Target, an HTH tetR-type domain-containing protein from Vibrio: MARITQQQKEENKANYNALIVKIFLAEGWSSVTYDRLAKETGLRKSTLQGYYPSNSDFAVALKGKIFPIIAATLDFSSKDTFIQSWERGLSQTEFSMVIRMFIANAAMKESHPQTKAGVTKLIELVAHKLPEENALQLIDSVMGTSVIKLLFAD
Starting binder, a nanobody (VHH) of 122 residues: QVQLQESGGGLVQAGGSLRLSCAASGNTSSILLTGWYRQAPGKEREFVASIGITGLIFYADSVKGRFTISRDNAKNTVYLQMNSLKPEDTAVYYCAVKSYSYSGSLSLKTYWGQGTQVTVSS

A model of the two together, with the target as the first chain:
Amino acid sequence: MARITQQQKEENKANYNALIVKIFLAEGWSSVTYDRLAKETGLRKSTLQGYYPSNSDFAVALKGKIFPIIAATLDFSSKDTFIQSWERGLSQTEFSMVIRMFIANAAMKESHPQTKAGVTKLIELVAHKLPEENALQLIDSVMGTSVIKLLFAD
Amino acid sequence: QVQLQESGGGLVQAGGSLRLSCAASGNTSSILLTGWYRQAPGKEREFVASIGITGLIFYADSVKGRFTISRDNAKNTVYLQMNSLKPEDTAVYYCAVKSYSYSGSLSLKTYWGQGTQVTVSS
């Protein structure tokens, strides 16, 4: 058992990834830490570092997990319903945590590739769903609104 | 700027297949997504399929299961494989890209090809 199989290692990582997503969506990115994961799993930090060598490696756990939340929250019937659903989404825990993460990552000197890909995919979705609109301009607008609303939340 | 060249159209019997190509040139590194649209005589231009730089793919309901969009990044070319063609697929097929453009500020612009005729006879 000191020599775990590749299959067991992948199963373990899938479980830890699910925990990361759960903590992130409930509490925000700042709560996703080695200390928190060690507490929840009972593992040593050194064991967790074998799965996630650095904090930036936690973000890989979110791959494929946040886009469905965005798509399910937003109403693409029109420009107006898109904006309204975005603004209502800012009051929902999971959607707001995703948007907070995008904003926080953009404020970093160097942004994470996973966040860049997520935002790019959102722009693609809007461009497809609202083809008569300028998707970039629309995203700029709702992201700007998000910064202001989230700044004065709580 | 981005220039687009469609090819692969033609006349085909119902049930047949065609493969359309959209070759992009110019500032191709700024392309966000590429789409295929079609316009039959007397009808409005309608969406057919699209593929984004992230790999996100969409199809119109009328072509799902029959058409497949793909991209060859080395050739800057997007393909539309059209199988099980029906007379109602007859149209001019247009390639379009949405591309980032910077001219004092960042914007998103659409560039259109000239179109290629697809005719499906019964």

Binder residues are numbered sequentially along the chain, not by an antibody scheme. The structures and binding effects here are all computed estimates, and only experiments could confirm them.

The modelled site is mostly helical. Target residues Thr120, Lys121, Ile123, Glu124, Leu125, Ala127 and His128 lie along one stretch, and Leu136 sits further on, past a loop. The surface therefore mixes greasy patches with charged and polar side chains. In the starting model, the binder's CDR2 covers the first stretch: Thr54 sits over Thr120, Lys121 and Glu124, Leu56 over Lys121 and Leu125, and Phe58 over Leu125 and His128. CDR1 contributes Leu32, against Ile123 and Glu124. CDR3 reaches Leu136 through Tyr100 and Leu106.

Flag on Phe58 to Tyr, step 1, in CDR2: possible affinity loss. Phe58 rests on the target's Leu125 and His128. Tyr58 keeps both and adds Lys129, while binder residues Leu33, Ser50 and Leu56 also pick up contacts. The contact list looks richer, so it does not explain the predicted drop. The starting design remains the current lead.

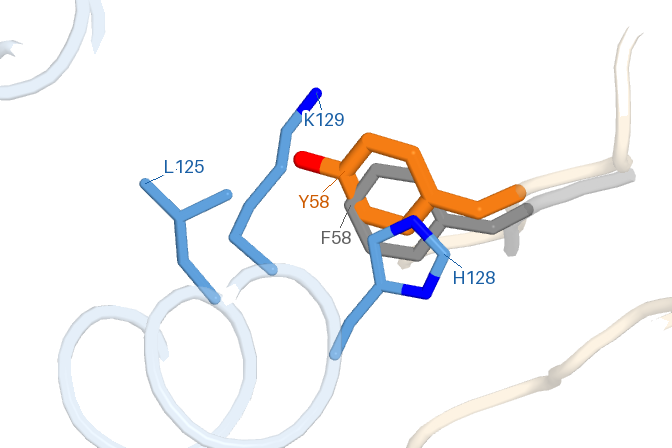
Close-up of Phe58 to Tyr, old side chain gray and new one orange, with target residues Leu125, His128 and Lys129 in blue. These views use one predicted model apiece and draw its polar contacts as dashes; the text counts only contacts that most of the models share.

The predicted verdict on Phe58 to Ile, step 2, is reduced binding. The aromatic ring gives way to a smaller, branched aliphatic side chain. Ile58 still touches the target's His128 but no longer reaches Leu125, and the lost greasy contact probably accounts for some of the deficit. The lead does not change.

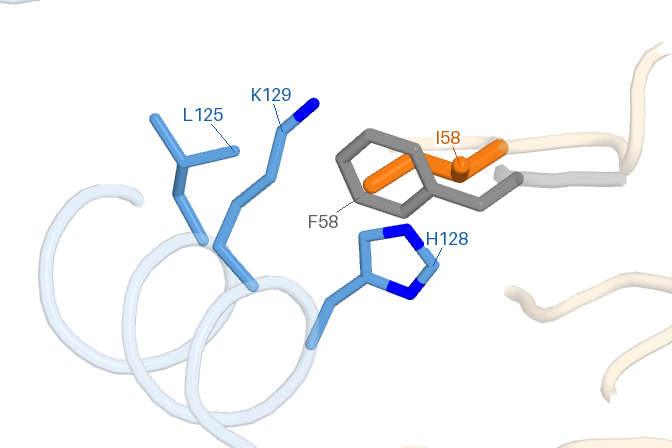
Close-up of Phe58 to Ile beside target residues Leu125, His128 and Lys129.

On this prediction, Ile53 to Asp together with Phe58 to Asn, step 3, would make binding much weaker. Ile53 gives a backbone hydrogen bond to the target's Glu124, and Phe58 covers Leu125 and His128. With both mutations the model settles on no reliable placement, so there are no new contacts to read. An acidic Asp53 close to acidic Glu124 may well repel it, but the pair cannot be separated. The current lead stands.

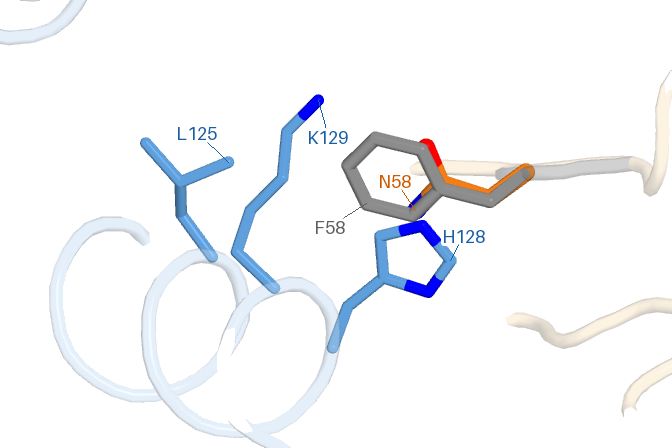
Close-up of Phe58 to Asn, laid onto the earlier design's pose, with target residues Leu125, His128 and Lys129.

If Gly52 to Arg, step 4, is tested, it should come out far behind the running best. Gly52, in CDR2, only grazes the target's Glu124. Arg52 carries a charge opposite to Glu124, yet the complex is no longer modelled with any confidence. The likely problem is size: a long side chain appears where there was none. The mutation is dropped.

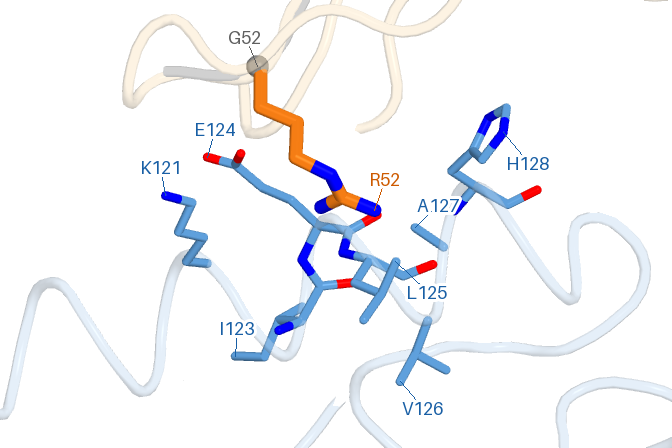
Close-up of Gly52 to Arg, laid onto the earlier design's pose, with target residues Lys121 to His128.

Our calculations indicate that Thr54 to Leu with Leu108 to Glu, step 5, strongly disfavors complex formation with the target. Thr54 packs on the target's Thr120, Lys121 and Glu124 and hydrogen-bonds to Glu124 through both backbone and side chain. Leu108, in CDR3, lightly meets Asn134, Ala135 and Leu136. The double mutant has no dependable pose. Leu54 cannot make the side-chain hydrogen bond, and Glu108 puts a charge near greasy residues; either could be to blame. The lead is kept.

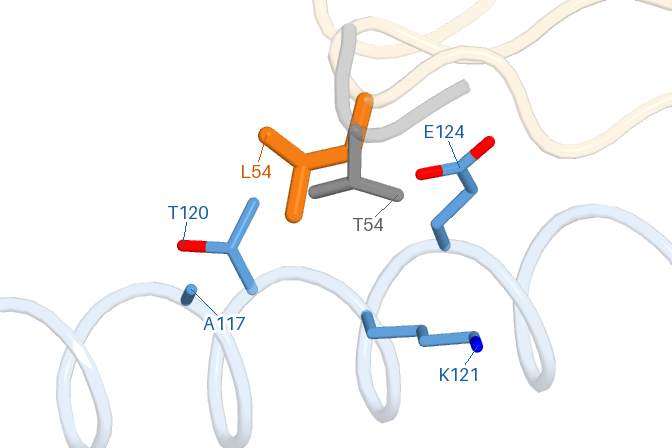
Close-up of Thr54 to Leu with target residues Ala117, Thr120, Lys121 and Glu124.

Flag on Phe58 to Ser, step 6: possible affinity loss, and a large one. Phe58 again starts on the target's Leu125 and His128. Ser58 is small and polar, and the predicted complex loses its definition. The simplest inference is that too little greasy surface is left to cover Leu125. The current lead is unchanged.

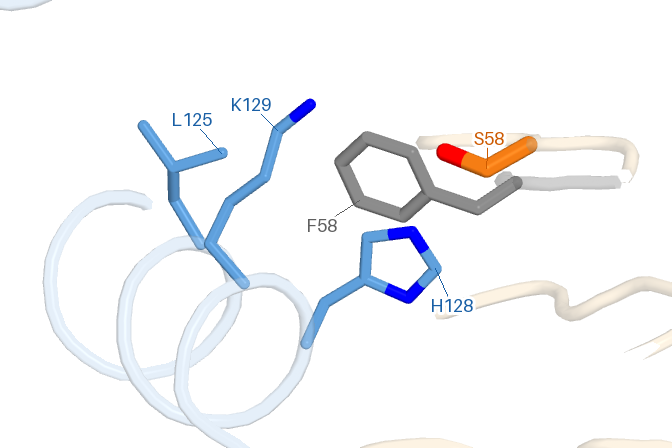
Close-up of Phe58 to Ser beside target residues Leu125, His128 and Lys129.

The predicted verdict on Gly52 to Ser with Leu56 to Met, step 7, is strongly reduced binding. Gly52 skims the target's Glu124, while Leu56 packs on Lys121 and Leu125. Neither mutation is drastic on paper, yet no trustworthy pose emerges. The contacts do not say why, nor which of the two matters more. Neither is carried forward.

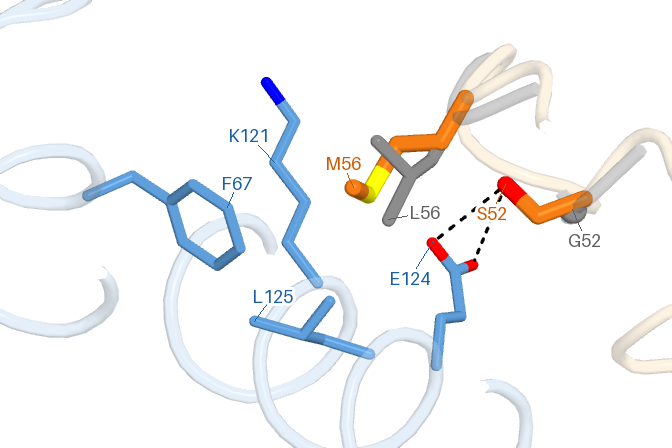
Close-up of Leu56 to Met and Gly52 to Ser with target residues Phe67, Lys121, Glu124 and Leu125.

On this prediction, Thr54 to Tyr, step 8, would make binding weaker. Tyr54 gains the target's Ala117 and holds on to Thr120 and Lys121, but every contact with Glu124 goes, including both hydrogen bonds. Nearby, Leu56 trades Lys121 for Phe67. The extra aromatic surface apparently does not repay the lost polar contacts. The lead stays put.

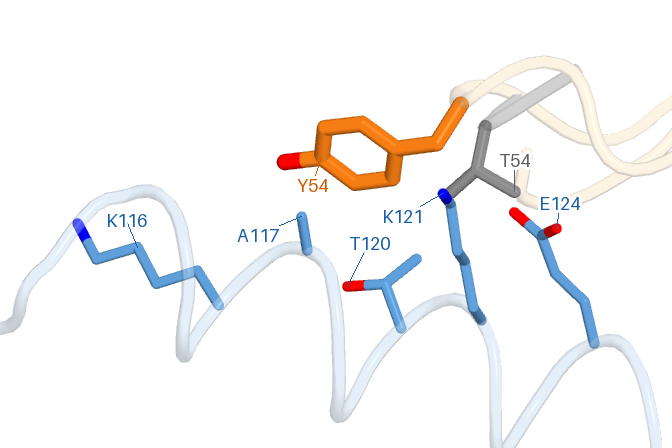
Close-up of Thr54 to Tyr with target residues Lys116, Ala117, Thr120, Lys121 and Glu124.

If Phe58 to Asn with Tyr100 to Leu, step 9, is tested, it should come out behind the running best. Asn58 packs on the target's His128 and its side chain hydrogen-bonds to that residue's backbone, but Leu125 is lost. Leu100 swaps Leu136 for Ile123. Phe47 also leaves His128. Less greasy coverage is a plausible reason, though the two mutations are not isolated. The current lead holds.

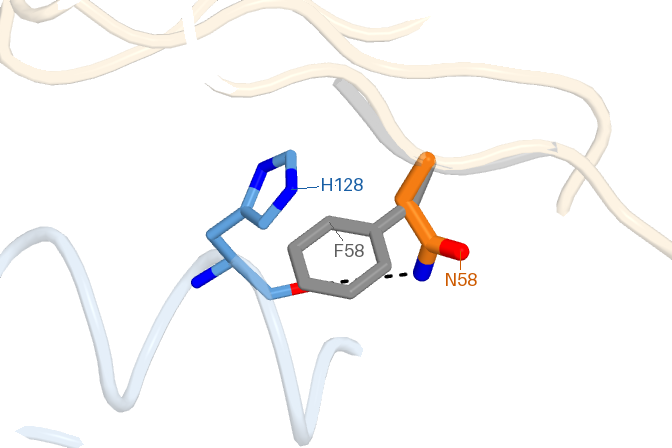
Close-up of Phe58 to Asn, the old binder laid onto the new pose, with target residue His128.

Our calculations indicate that Leu56 to Lys, step 10, strongly disfavors complex formation with the target. Leu56 packs on the target's Lys121 and Leu125; with Lys56 no reliable pose remains. Placing one positive charge near another, on Lys121, is a likely source of trouble. The mutation is set aside.

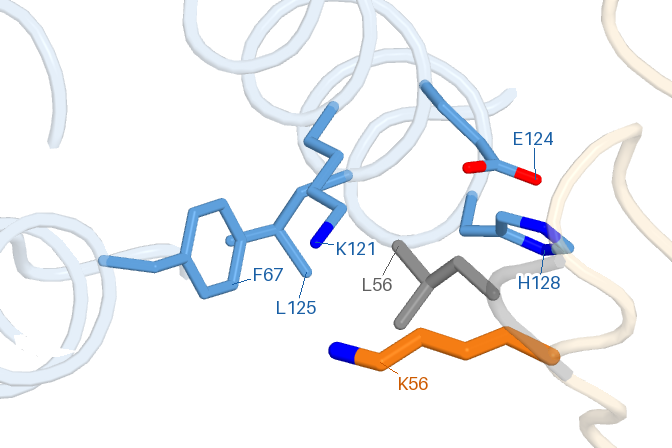
Close-up of Leu56 to Lys with target residues Phe67, Lys121, Glu124, Leu125 and His128.

Flag on Leu32 to Lys, step 11, in CDR1: possible affinity gain. Leu32 packs on the target's Ile123 and Glu124, whereas Lys32 only brushes Glu124. Elsewhere, Tyr100 gains Ala127 and Ala135, Tyr102 gains Leu136, and Lys98 lets go of Ala127. A positive charge near Glu124 may help, alongside the fuller CDR3 contacts. This design becomes the current lead, and Lys32 is carried forward.

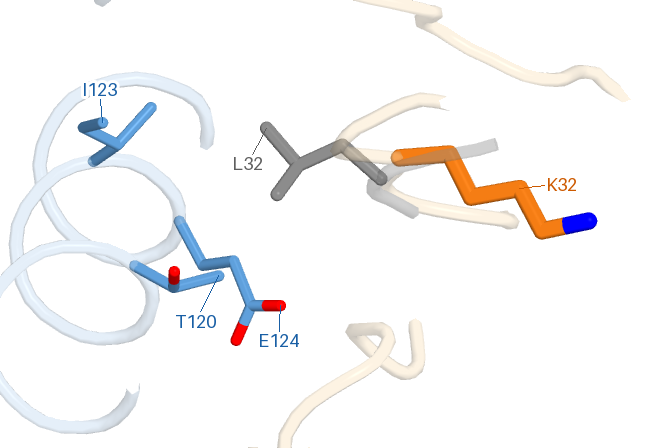
Close-up of Leu32 to Lys with target residues Thr120, Ile123 and Glu124.

The predicted verdict on Tyr102 to Leu, step 12, in CDR3, is improved binding. Both side chains pack on the target's Leu136, and the neighboring Leu106 gains a backbone hydrogen bond to Gln137. A purely greasy side chain probably suits Leu136 well. Leu102 joins Lys32 in the new current lead.

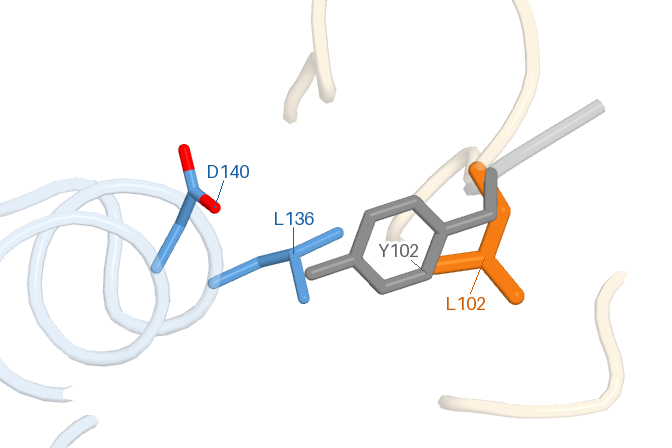
Close-up of Tyr102 to Leu with target residues Leu136 and Asp140.

On this prediction, Tyr100 to Phe, step 13, would make binding no different. Tyr100 now packs on the target's Ala127, Ala135 and Leu136; Phe100 keeps all three and adds Ile123. The ring appears to matter more here than the hydroxyl. With no clear gain, Tyr100 stays in the lead.

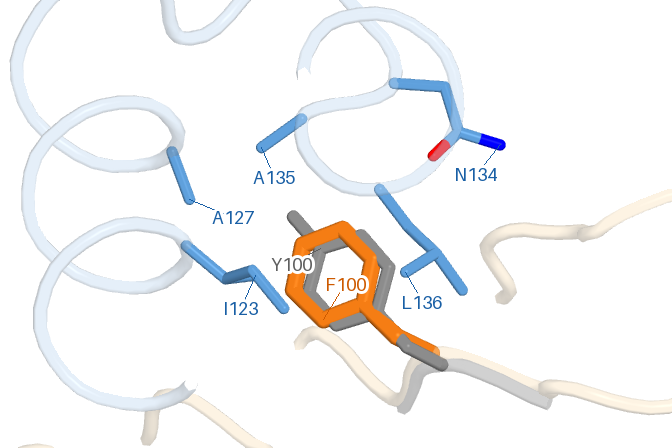
Close-up of Tyr100 to Phe with target residues Ile123, Ala127, Asn134, Ala135 and Leu136.

If Leu33 to Arg, step 14, is tested, it should come out far behind the running best. Leu33, in CDR1, packs on the target's small, greasy Ala127. With Arg33 the pose can no longer be trusted, plausibly because a long, charged side chain is a poor match for that spot. The lead keeps Leu33.

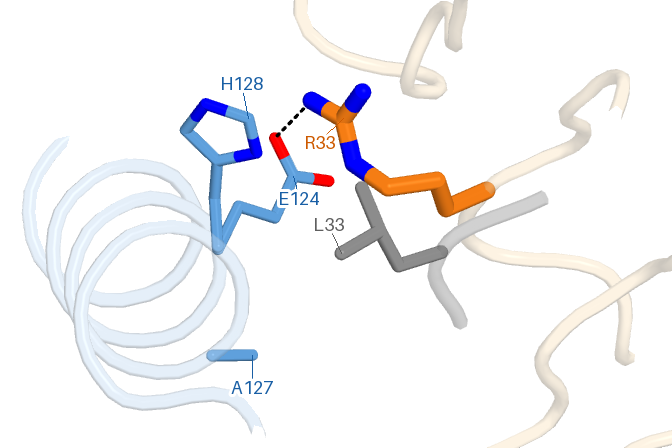
Close-up of Leu33 to Arg with target residues Glu124, Ala127 and His128.

Our calculations indicate that Leu56 to Tyr, step 15, strongly disfavors complex formation with the target. In the current lead, Leu56 packs on the target's Phe67, Lys121, Glu124 and Leu125. Tyr56 leaves no well-defined complex, and its bulk is the likeliest cause. The lead is untouched.

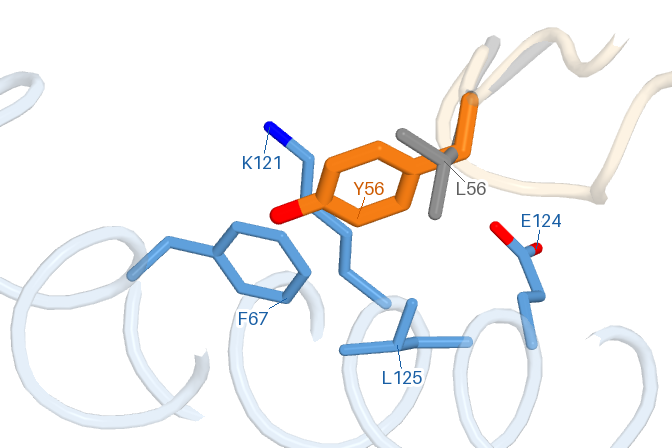
Close-up of Leu56 to Tyr, laid onto the earlier design's pose, with target residues Phe67, Lys121, Glu124 and Leu125.

Flag on Leu56 to Gln with Leu106 to Arg, step 16: possible affinity gain. Gln56 gives up the target's Phe67 and Leu125, but its side chain hydrogen-bonds to the backbone of Lys121 and to Glu124. Arg106 forms a salt bridge with Asp140, packs on Leu136 and Gln137, and keeps its backbone hydrogen bond to Asn134. Leu33 and Phe58 both gain Glu124. The new polar pairings plausibly drive the gain, but the two mutations are not separated. Both enter the lead.

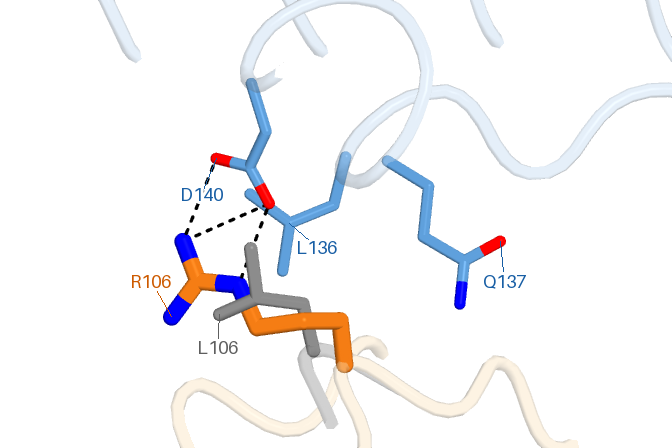
Close-up of Leu106 to Arg with target residues Leu136, Gln137 and Asp140.

This last lead is the best design overall, predicted to bind far better than the start. It carries Lys32, Gln56, Leu102 and Arg106: QVQLQESGGGLVQAGGSLRLSCAASGNTSSIKLTGWYRQAPGKEREFVASIGITGQIFYADSVKGRFTISRDNAKNTVYLQMNSLKPEDTAVYYCAVKSYSLSGSRSLKTYWGQGTQVTVSS

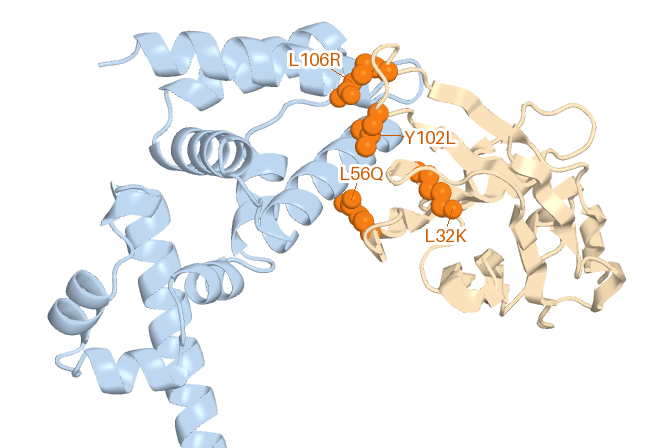
The whole final complex, target pale blue and binder pale orange, with the side chains that differ from the start as orange spheres.

For this target, the predictions favor a CDR2 that mixes polar and greasy contacts. Position 54 wants a small side chain that hydrogen-bonds to the target's Glu124; Thr does this, while Tyr loses it. Position 58 wants Phe, over Leu125 and His128: Tyr, Ile and Ser all fall behind, as does Asn in both of its pairings. Position 56 is demanding. Lys and Tyr fail there, and Met fails alongside Ser52, while Gln does well, though only seen together with Arg106. Gly52 is best left alone, since Arg is predicted to be very poor there.

In CDR1, Leu33 should stay greasy against Ala127, while position 32 accepts Lys near Glu124. In CDR3, position 100 works with either Tyr or Phe, and Leu at 102 suits Leu136. Arg at 106 can pair with Asp140, its share of the gain still unproven. What to avoid is positive charge at 56 beside Lys121, bulk at 52, and the loss of the greasy ring at 58. Acidic residues at 53 and 108 are also suspect, though each was seen only with a second mutation.